# Substitutions in a minibinder against a Cystobacterineae inclusion body protein

The target was an inclusion body protein from Cystobacterineae.

Target sequence: MADTENTANVLIVVDAENLYLDYQGKFSTDSNHPVDLGEPTPYVYMFIRYDEMLSGQATDDLNIVVNTNNNIRWRITSLTGNTRFSVALNGCDILRGEGCITSPILIEPTVTVPLPSVHGNQVTVDSKQTYKDAYFQATAVNPTTTPLVYTFTFALANNDGNILSYFSWDPKITITA

Starting binder sequence: MKVWRELSEDEIREFLRAVRKGKIKYAQVVPPDDDEDYLVVEFFSMDGELVAVLFSNGNASNLRLFYEEEER

Here is the predicted structure of the unmutated complex.
């Protein structure tokens, strides 16, 4: 019996505040032409479980290592948890290694968490908060011979909800049997 | 006595830069449980002790980095 899939969880942290300041006058609101952050970029920090990391922890050029049939999930946030500027993943293209992963797709589950309430001198849980989560997911389907290179695009938005710019960077995936 | 405190934006930036420069033995993302909607990144010192955690929920609405310090 073949093993079922595991999920590798990637967290992407963006220094959105400095990105905003440093790229004044260079923004692009066309999602098809994001501003390329280059290699290396100081604004993107990527994290994974250490035994799923081949190289590049806390850098923009993370090379993860996963097995065939593993899922990969990507989530993004800013350094301050989107409290002053927000970031959101927008799209992903495969630059090298097409066919080794499925096309990453946006998944938006609705999440409900309980909220505590105070009634007199007692605390109860009698209300809920519902919000939408978002992550991109793909499945590793074929081993790589050289690391797969992909481009993620993310949006930078202000507190008014206006998209200020799209940006991109190019990390890596290694897939083993 | 070790205490946890929440780092400011500038302190988080300096910490992550130090991680990038190899001043932390390793970091790892702890996978969420089935019912959890947040990620944790754990950071371990060169002595192998847990010294910092970064919390991020799935919609990125609350990012906190706590750093373990020796209390004076």
């Amino acid at each position: 019996m073949a093993d079922t899939e595991n999920t590798a969880n990637v967290l992407i942290v963006v220094d959105a505040e400095n990105l905003y300041l440093d790229y004044q006058g260079k923004f692009s609101t066309d999602s098809n032409h994001p501003v390329d952050l280059g290699e290396p970029t100081p604004y993107v920090y990527m994290f994974i479980r250490y035994d799923e990391m081949l190289s590049g922890q806390a850098t923009d050029d993370l090379n993860i290592v996963v097995n065939t049939n593993n899922n990969i999930r990507w989530r993004i946030t800013s350094l301050t948890g989107n409290t002053r500027f927000s970031v959101a993943l927008n799209g992903c293209d495969i630059l090298r290694g097409e066919g080794c992963i499925t096309s990453p797709i946006l998944i938006e589950p609705t999440v409900t968490v309980p909220l505590p309430s105070v009634h007199g001198n007692q605390v109860t849980v009698d209300s809920k908060q519902t919000y939408k989560d978002a992550y991109f997911q793909a499945t590793a389907v074929n081993p790589t011979t050289t690391p797969l290179v992909y481009t993620f695009t993310f949006a930078l938005a202000n507190n008014d909800g206006n998209i200020l710019s799209y940006f991109s960077w190019d990390p890596k995936i290694t897939i083993t049997a | 006595m070790k205490v946890w405190r929440e780092l400011s934006e500038d302190e988080i930036r300096e910490f992550l830069r130090a991680v990038r420069k190899g001043k932390i033995k390793y970091a790892q993302v702890v996978p969420p449980d089935d019912d959890e909607d947040y990620l944790v990144v754990e950071f371990f010192s060169m002595d192998g002790e847990l010294v910092a955690v970064l919390f991020s929920n799935g919609n990125a609405s609350n990012l906190r980095l706590f750093y373990e310090e020796e209390e004076r």

Every structure and every verdict on binding here was predicted, and none was measured.

## R20K and A60P

The starting design was our first reference. In the binder's helix, Arg20 hydrogen-bonded to the backbone of target Val44 and Ala58 and lay against Tyr45 and Thr59. Binder Ala60, in a loop, grazed target Thr77, Gly81 and Asn82.

The calculation favored R20K with A60P, and this became the reference. Lys20 kept the packing and bonded to the target backbone at Thr41 and Val44, while Pro60 made no lasting contact. Lysine may have fitted those carbonyls better, or proline may have stiffened the loop.

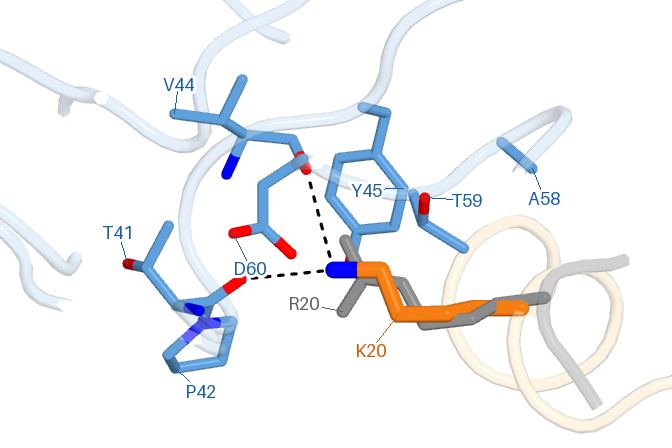
R20K near target Thr41, Val44, Tyr45 and Ala58, with the old side chain gray, the new one orange and target residues blue. Throughout, dashed lines are the polar contacts of just the one model drawn; only those that persist from model to model count as bonds in the text.

## D34G and D37R

This step replaced two binder loop aspartates: Asp34, without a stable partner, and Asp37, near the like charge of target Asp133.

The predicted effect was negative, so the reference stood. Arg37 bonded to the backbone of target Thr112 and touched Val113, while binder Lys20 lost its bond to target Val44. Extra flexibility from glycine may have outweighed any relief of repulsion.

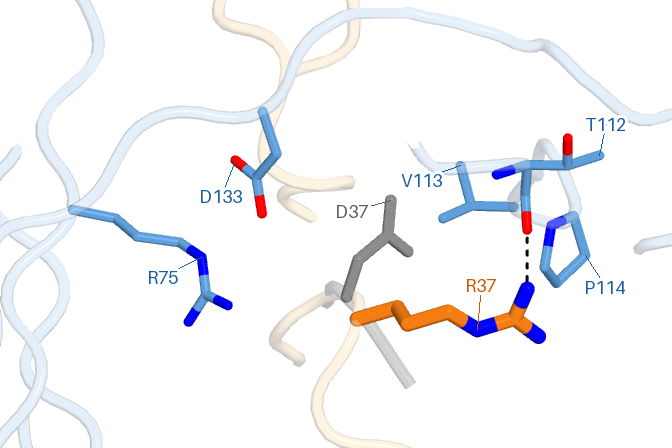
D37R with target Thr112, Val113 and Asp133.

## A27G and L63P

Both substitutions fell in binder strands. Ala27 made a backbone hydrogen bond to target Gln57, and Leu63 rested on target Val13.

The pair was strongly disfavored and dropped. Gly27 kept its bond, Pro63 lay against target Thr77, Ser78 and Leu79, and binder Lys20 lost its bond to target Val44. Glycine is flexible and proline lacks a backbone NH, so either could have weakened the binder's sheet.

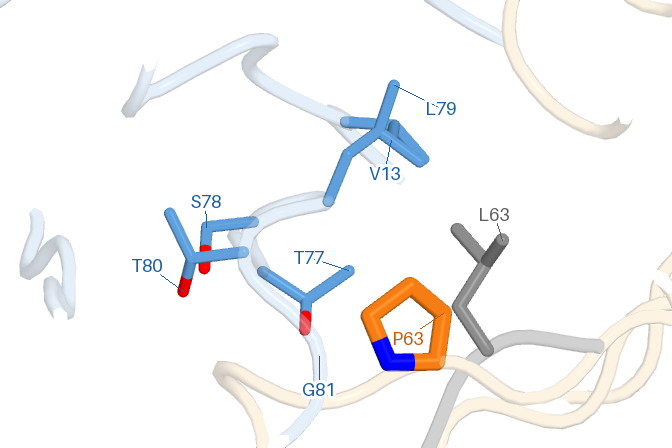
L63P with target Val13, Thr77, Ser78 and Leu79.

## S56Y and P60T

Here we had Ser56, on a binder strand touching target Leu11, and Pro60, in a loop without a consistent partner.

The predicted effect was about neutral, and the reference stayed. Tyr56 spread across target Leu11, Arg75 and Thr77, Thr60 brushed target Gly81, and binder Leu63 left target Val13. Any gain from the ring may have been offset by losing the proline.

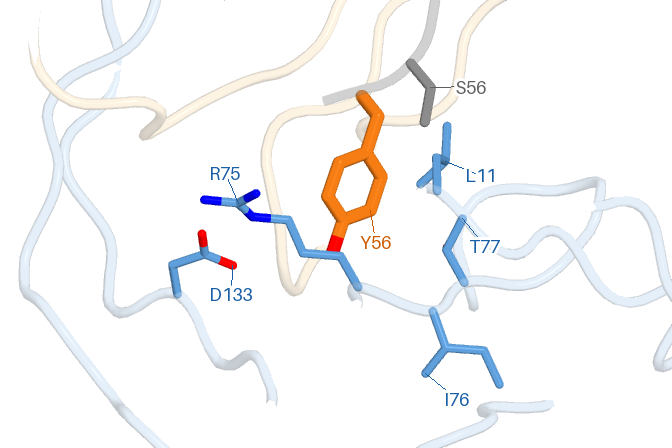
S56Y with target Leu11, Arg75 and Thr77.

## L16K and R17L

Back in the binder's helix, Leu16 sat against target Tyr45, while Arg17 only skimmed target Asp15, Asn18 and Tyr45.

The calculation disfavored this pair heavily, and it was discarded. The binder could not be placed reliably, leaving no new contacts to interpret. One plausible cause was putting a charge where leucine had covered an aromatic surface.

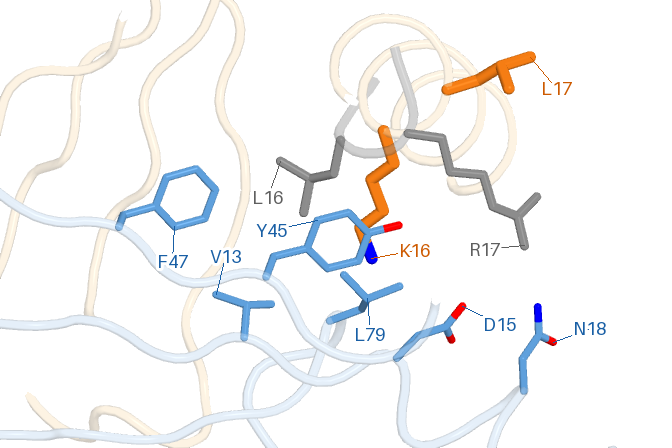
L16K and R17L, laid onto the reference pose, with target Asp15, Asn18 and Tyr45.

## Q28N, P32L and D37R

On the binder's second strand, Gln28 lay against target Arg49 and Tyr50. In the following loop, Pro32 touched target Asn9, and Asp37 sat near target Asp133.

The predicted effect was positive, and all three entered the reference. Asn28 kept its packing and added a bond to the backbone of target Tyr50. Arg37 formed a salt bridge with target Asp133 and touched Val111 and, despite the like charge, Arg75. Leu32 had no stable contact, but binder Asp35 and Glu36 gained hydrogen bonds to target Arg73 and Asn9, respectively. These polar links probably helped, although D37R had been disfavored alongside D34G and could not take the credit alone.

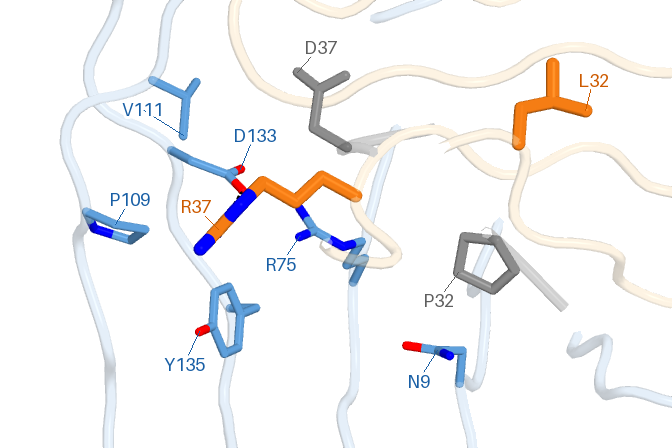
D37R and P32L with target Asn9, Arg75, Val111 and Asp133.

## E36P and S61D

Among the binder's loops, Glu36 hydrogen-bonded to target Asn9, and Ser61 lay against target Gly81 and Asn82.

A large negative effect was predicted, and neither substitution was kept. Both new residues made only glancing contact, and binder Asp35 lost its bond to target Arg73. Proline may have distorted its loop, or aspartate may have suited the uncharged target turn poorly.

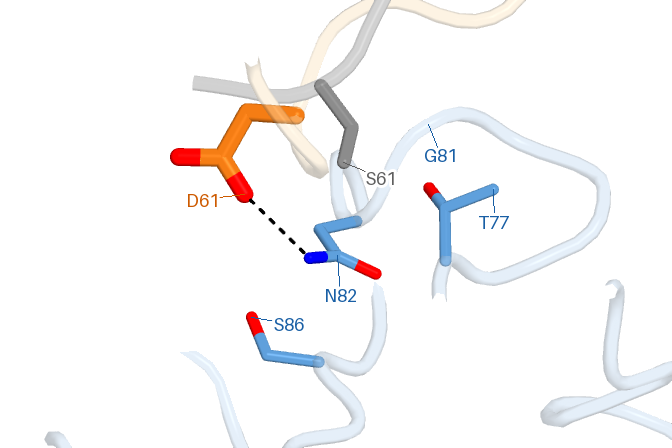
S61D with target Gly81 and Asn82.

## R37L and F43R

Binder Arg37 held the salt bridge to target Asp133, and Phe43, on the binder's third strand, met target Phe47.

This step was strongly disfavored and set aside. Neither new side chain held a contact, the binder shifted, and its bonds to target Val44 and Gln57 disappeared. Losing a charge pair while bringing arginine to a hydrophobic patch was the likely cost.

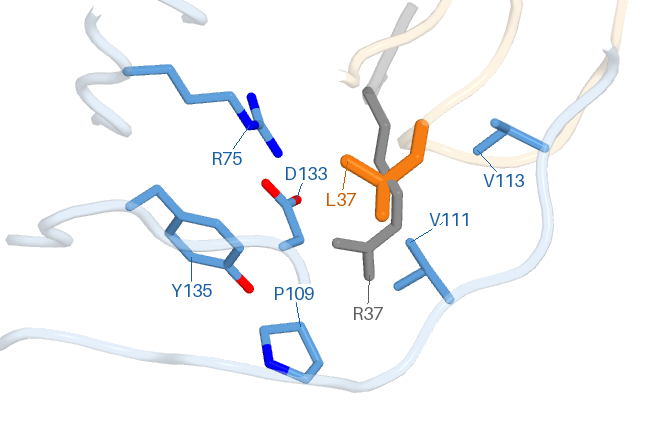
R37L with target Arg75, Val111 and Asp133.

## V19M, K20L and L63W

Binder Val19 touched target Ala58, Lys20 bonded to the target backbone at Thr41 and Val44, and Leu63 touched target Val13.

The predicted effect was sharply negative, leaving the reference unchanged. Met19 kept the same partner, and Trp63 reached across target Val13, Thr77 and Leu79 through Gly81, but Leu20 lost contact. Leucine's side chain cannot donate hydrogen bonds, which may have mattered more than the tryptophan's extra coverage.

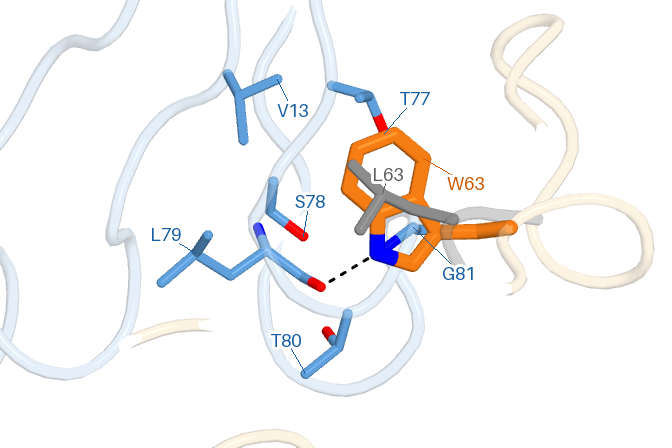
L63W with target Val13, Thr77, Leu79 and Gly81.

## L16Y and R37H

This step returned to binder Leu16, against target Tyr45, and binder Arg37, paired with target Asp133.

The calculation strongly disfavored it, so the reference held. Tyr16 touched target Val13, Tyr45, Phe47 and Leu79, and His37 hydrogen-bonded to target Arg75 and Asp133. However, that salt bridge was gone, and binder Lys20 let go of target Val44 and Thr59. Perhaps the bulky tyrosine displaced the helix.

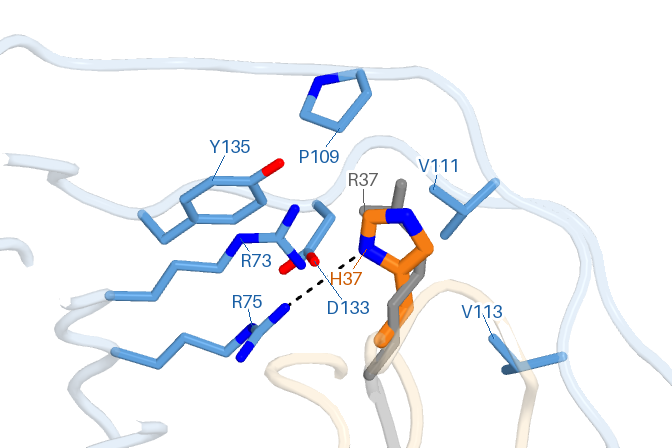
R37H with target Arg75, Val111, Asp133 and Tyr135.

## N28G and D35N

Binder Asn28 touched target Arg49 and bonded to the backbone of target Tyr50. Binder Asp35 used its own backbone to bond to target Arg73.

The predicted effect was large and negative, and the pair was dropped. Asn35 retained its bond, but Gly28 scarcely reached the target, and the backbone bond between binder Val29 and target Ile48 vanished. This suggested that glycine had loosened the strand.

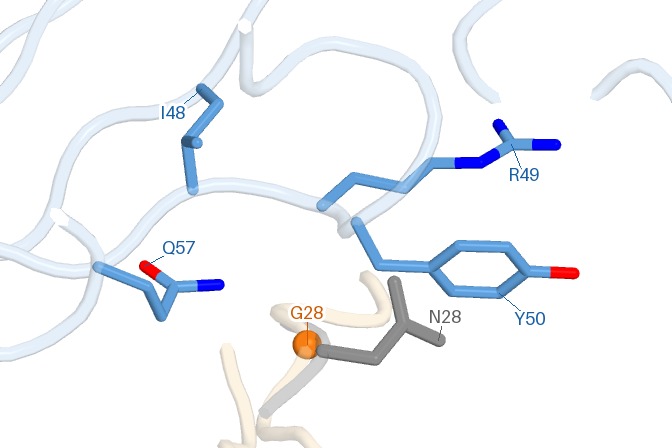
N28G with target Ile48, Arg49 and Tyr50.

## R13L, N28L and N59Y

Three polar binder residues changed together. Arg13, in the helix, formed a salt bridge with target Asp15; Asn28 bonded to target Tyr50; and Asn59, in a loop, touched target Tyr131.

The trio was heavily disfavored and discarded. No dependable arrangement of the complex emerged. The leucines could supply neither the salt bridge nor the side-chain hydrogen bond, a possible reason that no contacts could confirm.

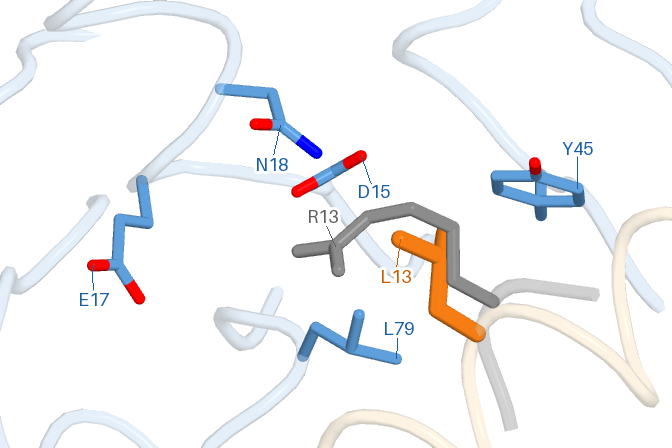
R13L with target Asp15, Asn18 and Leu79.

## E9D and L39V

Each substitution shortened a binder side chain. Glu9, in the helix, touched target Thr80 near the like-charged Glu17. Leu39, on the third strand, covered target Asn9 and Leu11.

The calculation disfavored the pair by a wide margin, and the reference remained. Asp9 and Val39 kept the same packing partners, while the binder's loop at Glu36 and Arg37 rearranged against target Arg75. The contacts did not explain so large a drop.

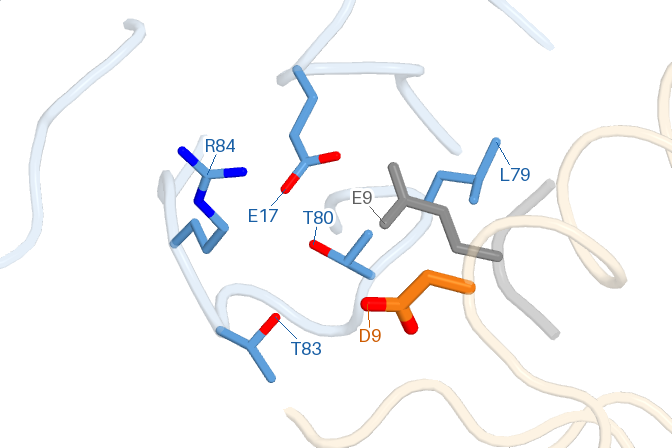
E9D with target Glu17, Thr80 and Arg84.

## A27T and L54F

In the binder's sheet, Ala27 touched and bonded to target Gln57, while Leu54 just reached target Leu11.

The predicted effect was negative, and neither was retained. Thr27 added contact with target Phe47, and Phe54 found no regular partner. Binder Val29 and Lys20 lost their bonds to target Ile48 and Val44, respectively, so the added bulk may have disturbed the backbone fit.

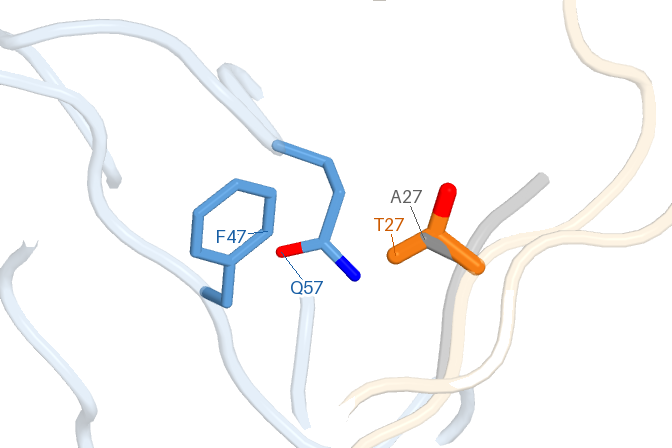
A27T with target Phe47 and Gln57.

## S56Y and G58A

Binder Ser56 still touched target Leu11, and Gly58, in the adjoining loop, grazed target Arg75, Tyr131 and Asp133.

This pair was favored by the calculation and joined the reference. Tyr56 again covered target Leu11, Arg75 and Thr77, while Ala58 made only faint contact. Binder Glu36 gained a salt bridge with target Arg73 and a backbone bond to Arg75. Since S56Y had been neutral with P60T, any benefit may have depended on Ala58, the retained Pro60 or the remodelled loop around binder Arg37.

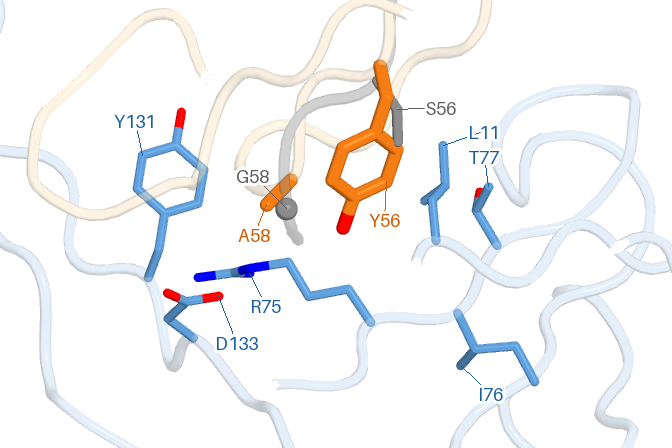
S56Y and G58A with target Leu11, Arg75, Thr77 and Asp133.

## E9W and Y56Q

In this reference, binder Glu9 formed a salt bridge with target Arg84 and touched Glu17 and Thr80. Binder Tyr56 spanned target Leu11, Arg75 and Thr77.

The calculation disfavored the substitutions, and they were dropped. Trp9 lay against target Thr80, Thr83 and Arg84 without the charge pair, and Gln56 reached only target Leu11. Binder Glu36 also lost its bridge to target Arg73. Both lost charge pairing and reduced coverage could have contributed.

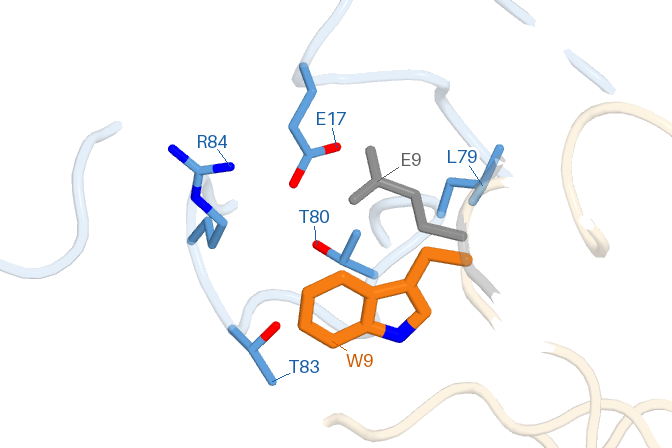
E9W with target Glu17, Thr80, Thr83 and Arg84.

## A27S, S61Q and L63I

Binder Ala27 bonded to target Gln57, Ser61 bonded to the backbone of target Gly81, and Leu63 now rested on target Thr77 and Leu79.

The calculation was essentially indifferent, so the reference was kept. Ser27 added a hydrogen bond to target Gln57, Gln61 bonded to target Thr77 instead, and Ile63 touched target Val13 and Leu79 through Gly81. These looked like exchanges of comparable interactions.

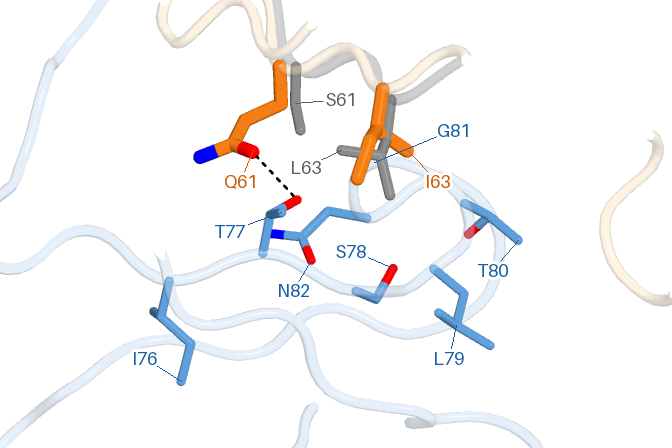
L63I and S61Q with target Thr77, Leu79, Thr80 and Gly81.

## The design carried forward and what the target wanted

The best design combined R20K, Q28N, P32L, D37R, S56Y, G58A and A60P. The calculation favored it strongly over the start and modelled its interface with confidence.

Final binder sequence: MKVWRELSEDEIREFLRAVKKGKIKYANVVPLDDDERYLVVEFFSMDGELVAVLFYNANPSNLRLFYEEEER

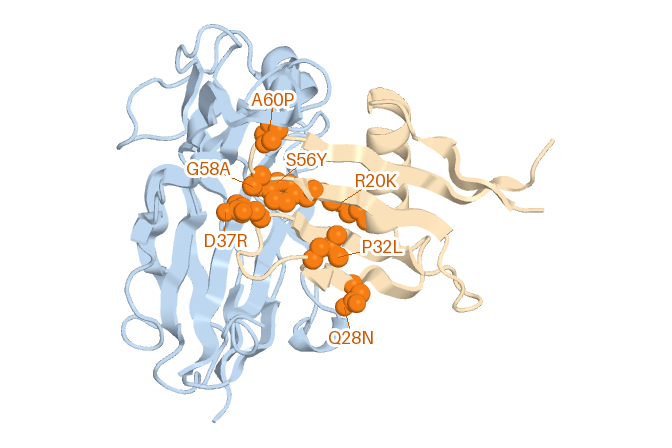
The final complex, with the target pale blue, the binder pale orange and side chains that differ from the start as orange spheres.

Because substitutions always came in groups, the preferences at single positions remained inferences. Along the binder's helix, the predictions favored charged residues around a modest hydrophobic contact: Glu9 for target Arg84, Arg13 for target Asp15, Lys20 for the target backbone at Thr41 and Val44, and Leu16 on target Tyr45.

In the binder's sheet, they favored a small residue, alanine or serine, at position 27 beside target Gln57, with Asn28 and Val29 bonding to the backbone of target Tyr50 and Ile48. Nonpolar binder residues Val29, Val41 and Phe43 covered target Phe47, while binder Leu39 and the aromatic Tyr56 covered target Leu11. Leucine or isoleucine suited binder position 63, near target Leu79.

In the binder's loops, the favored design placed an acidic Glu36 by target Arg73, Arg37 against target Val111, and Asn59 and Pro60 on target Tyr131.

The predictions went against designs that put glycine or proline in the contacting strands, charges at binder positions 16 or 43, or leucine in place of the polar side chains at 13, 20, 28 or 37. Larger side chains often touched more of the target in designs that still fared worse, so preserving backbone hydrogen bonds and charge pairs appeared to matter more than adding contact.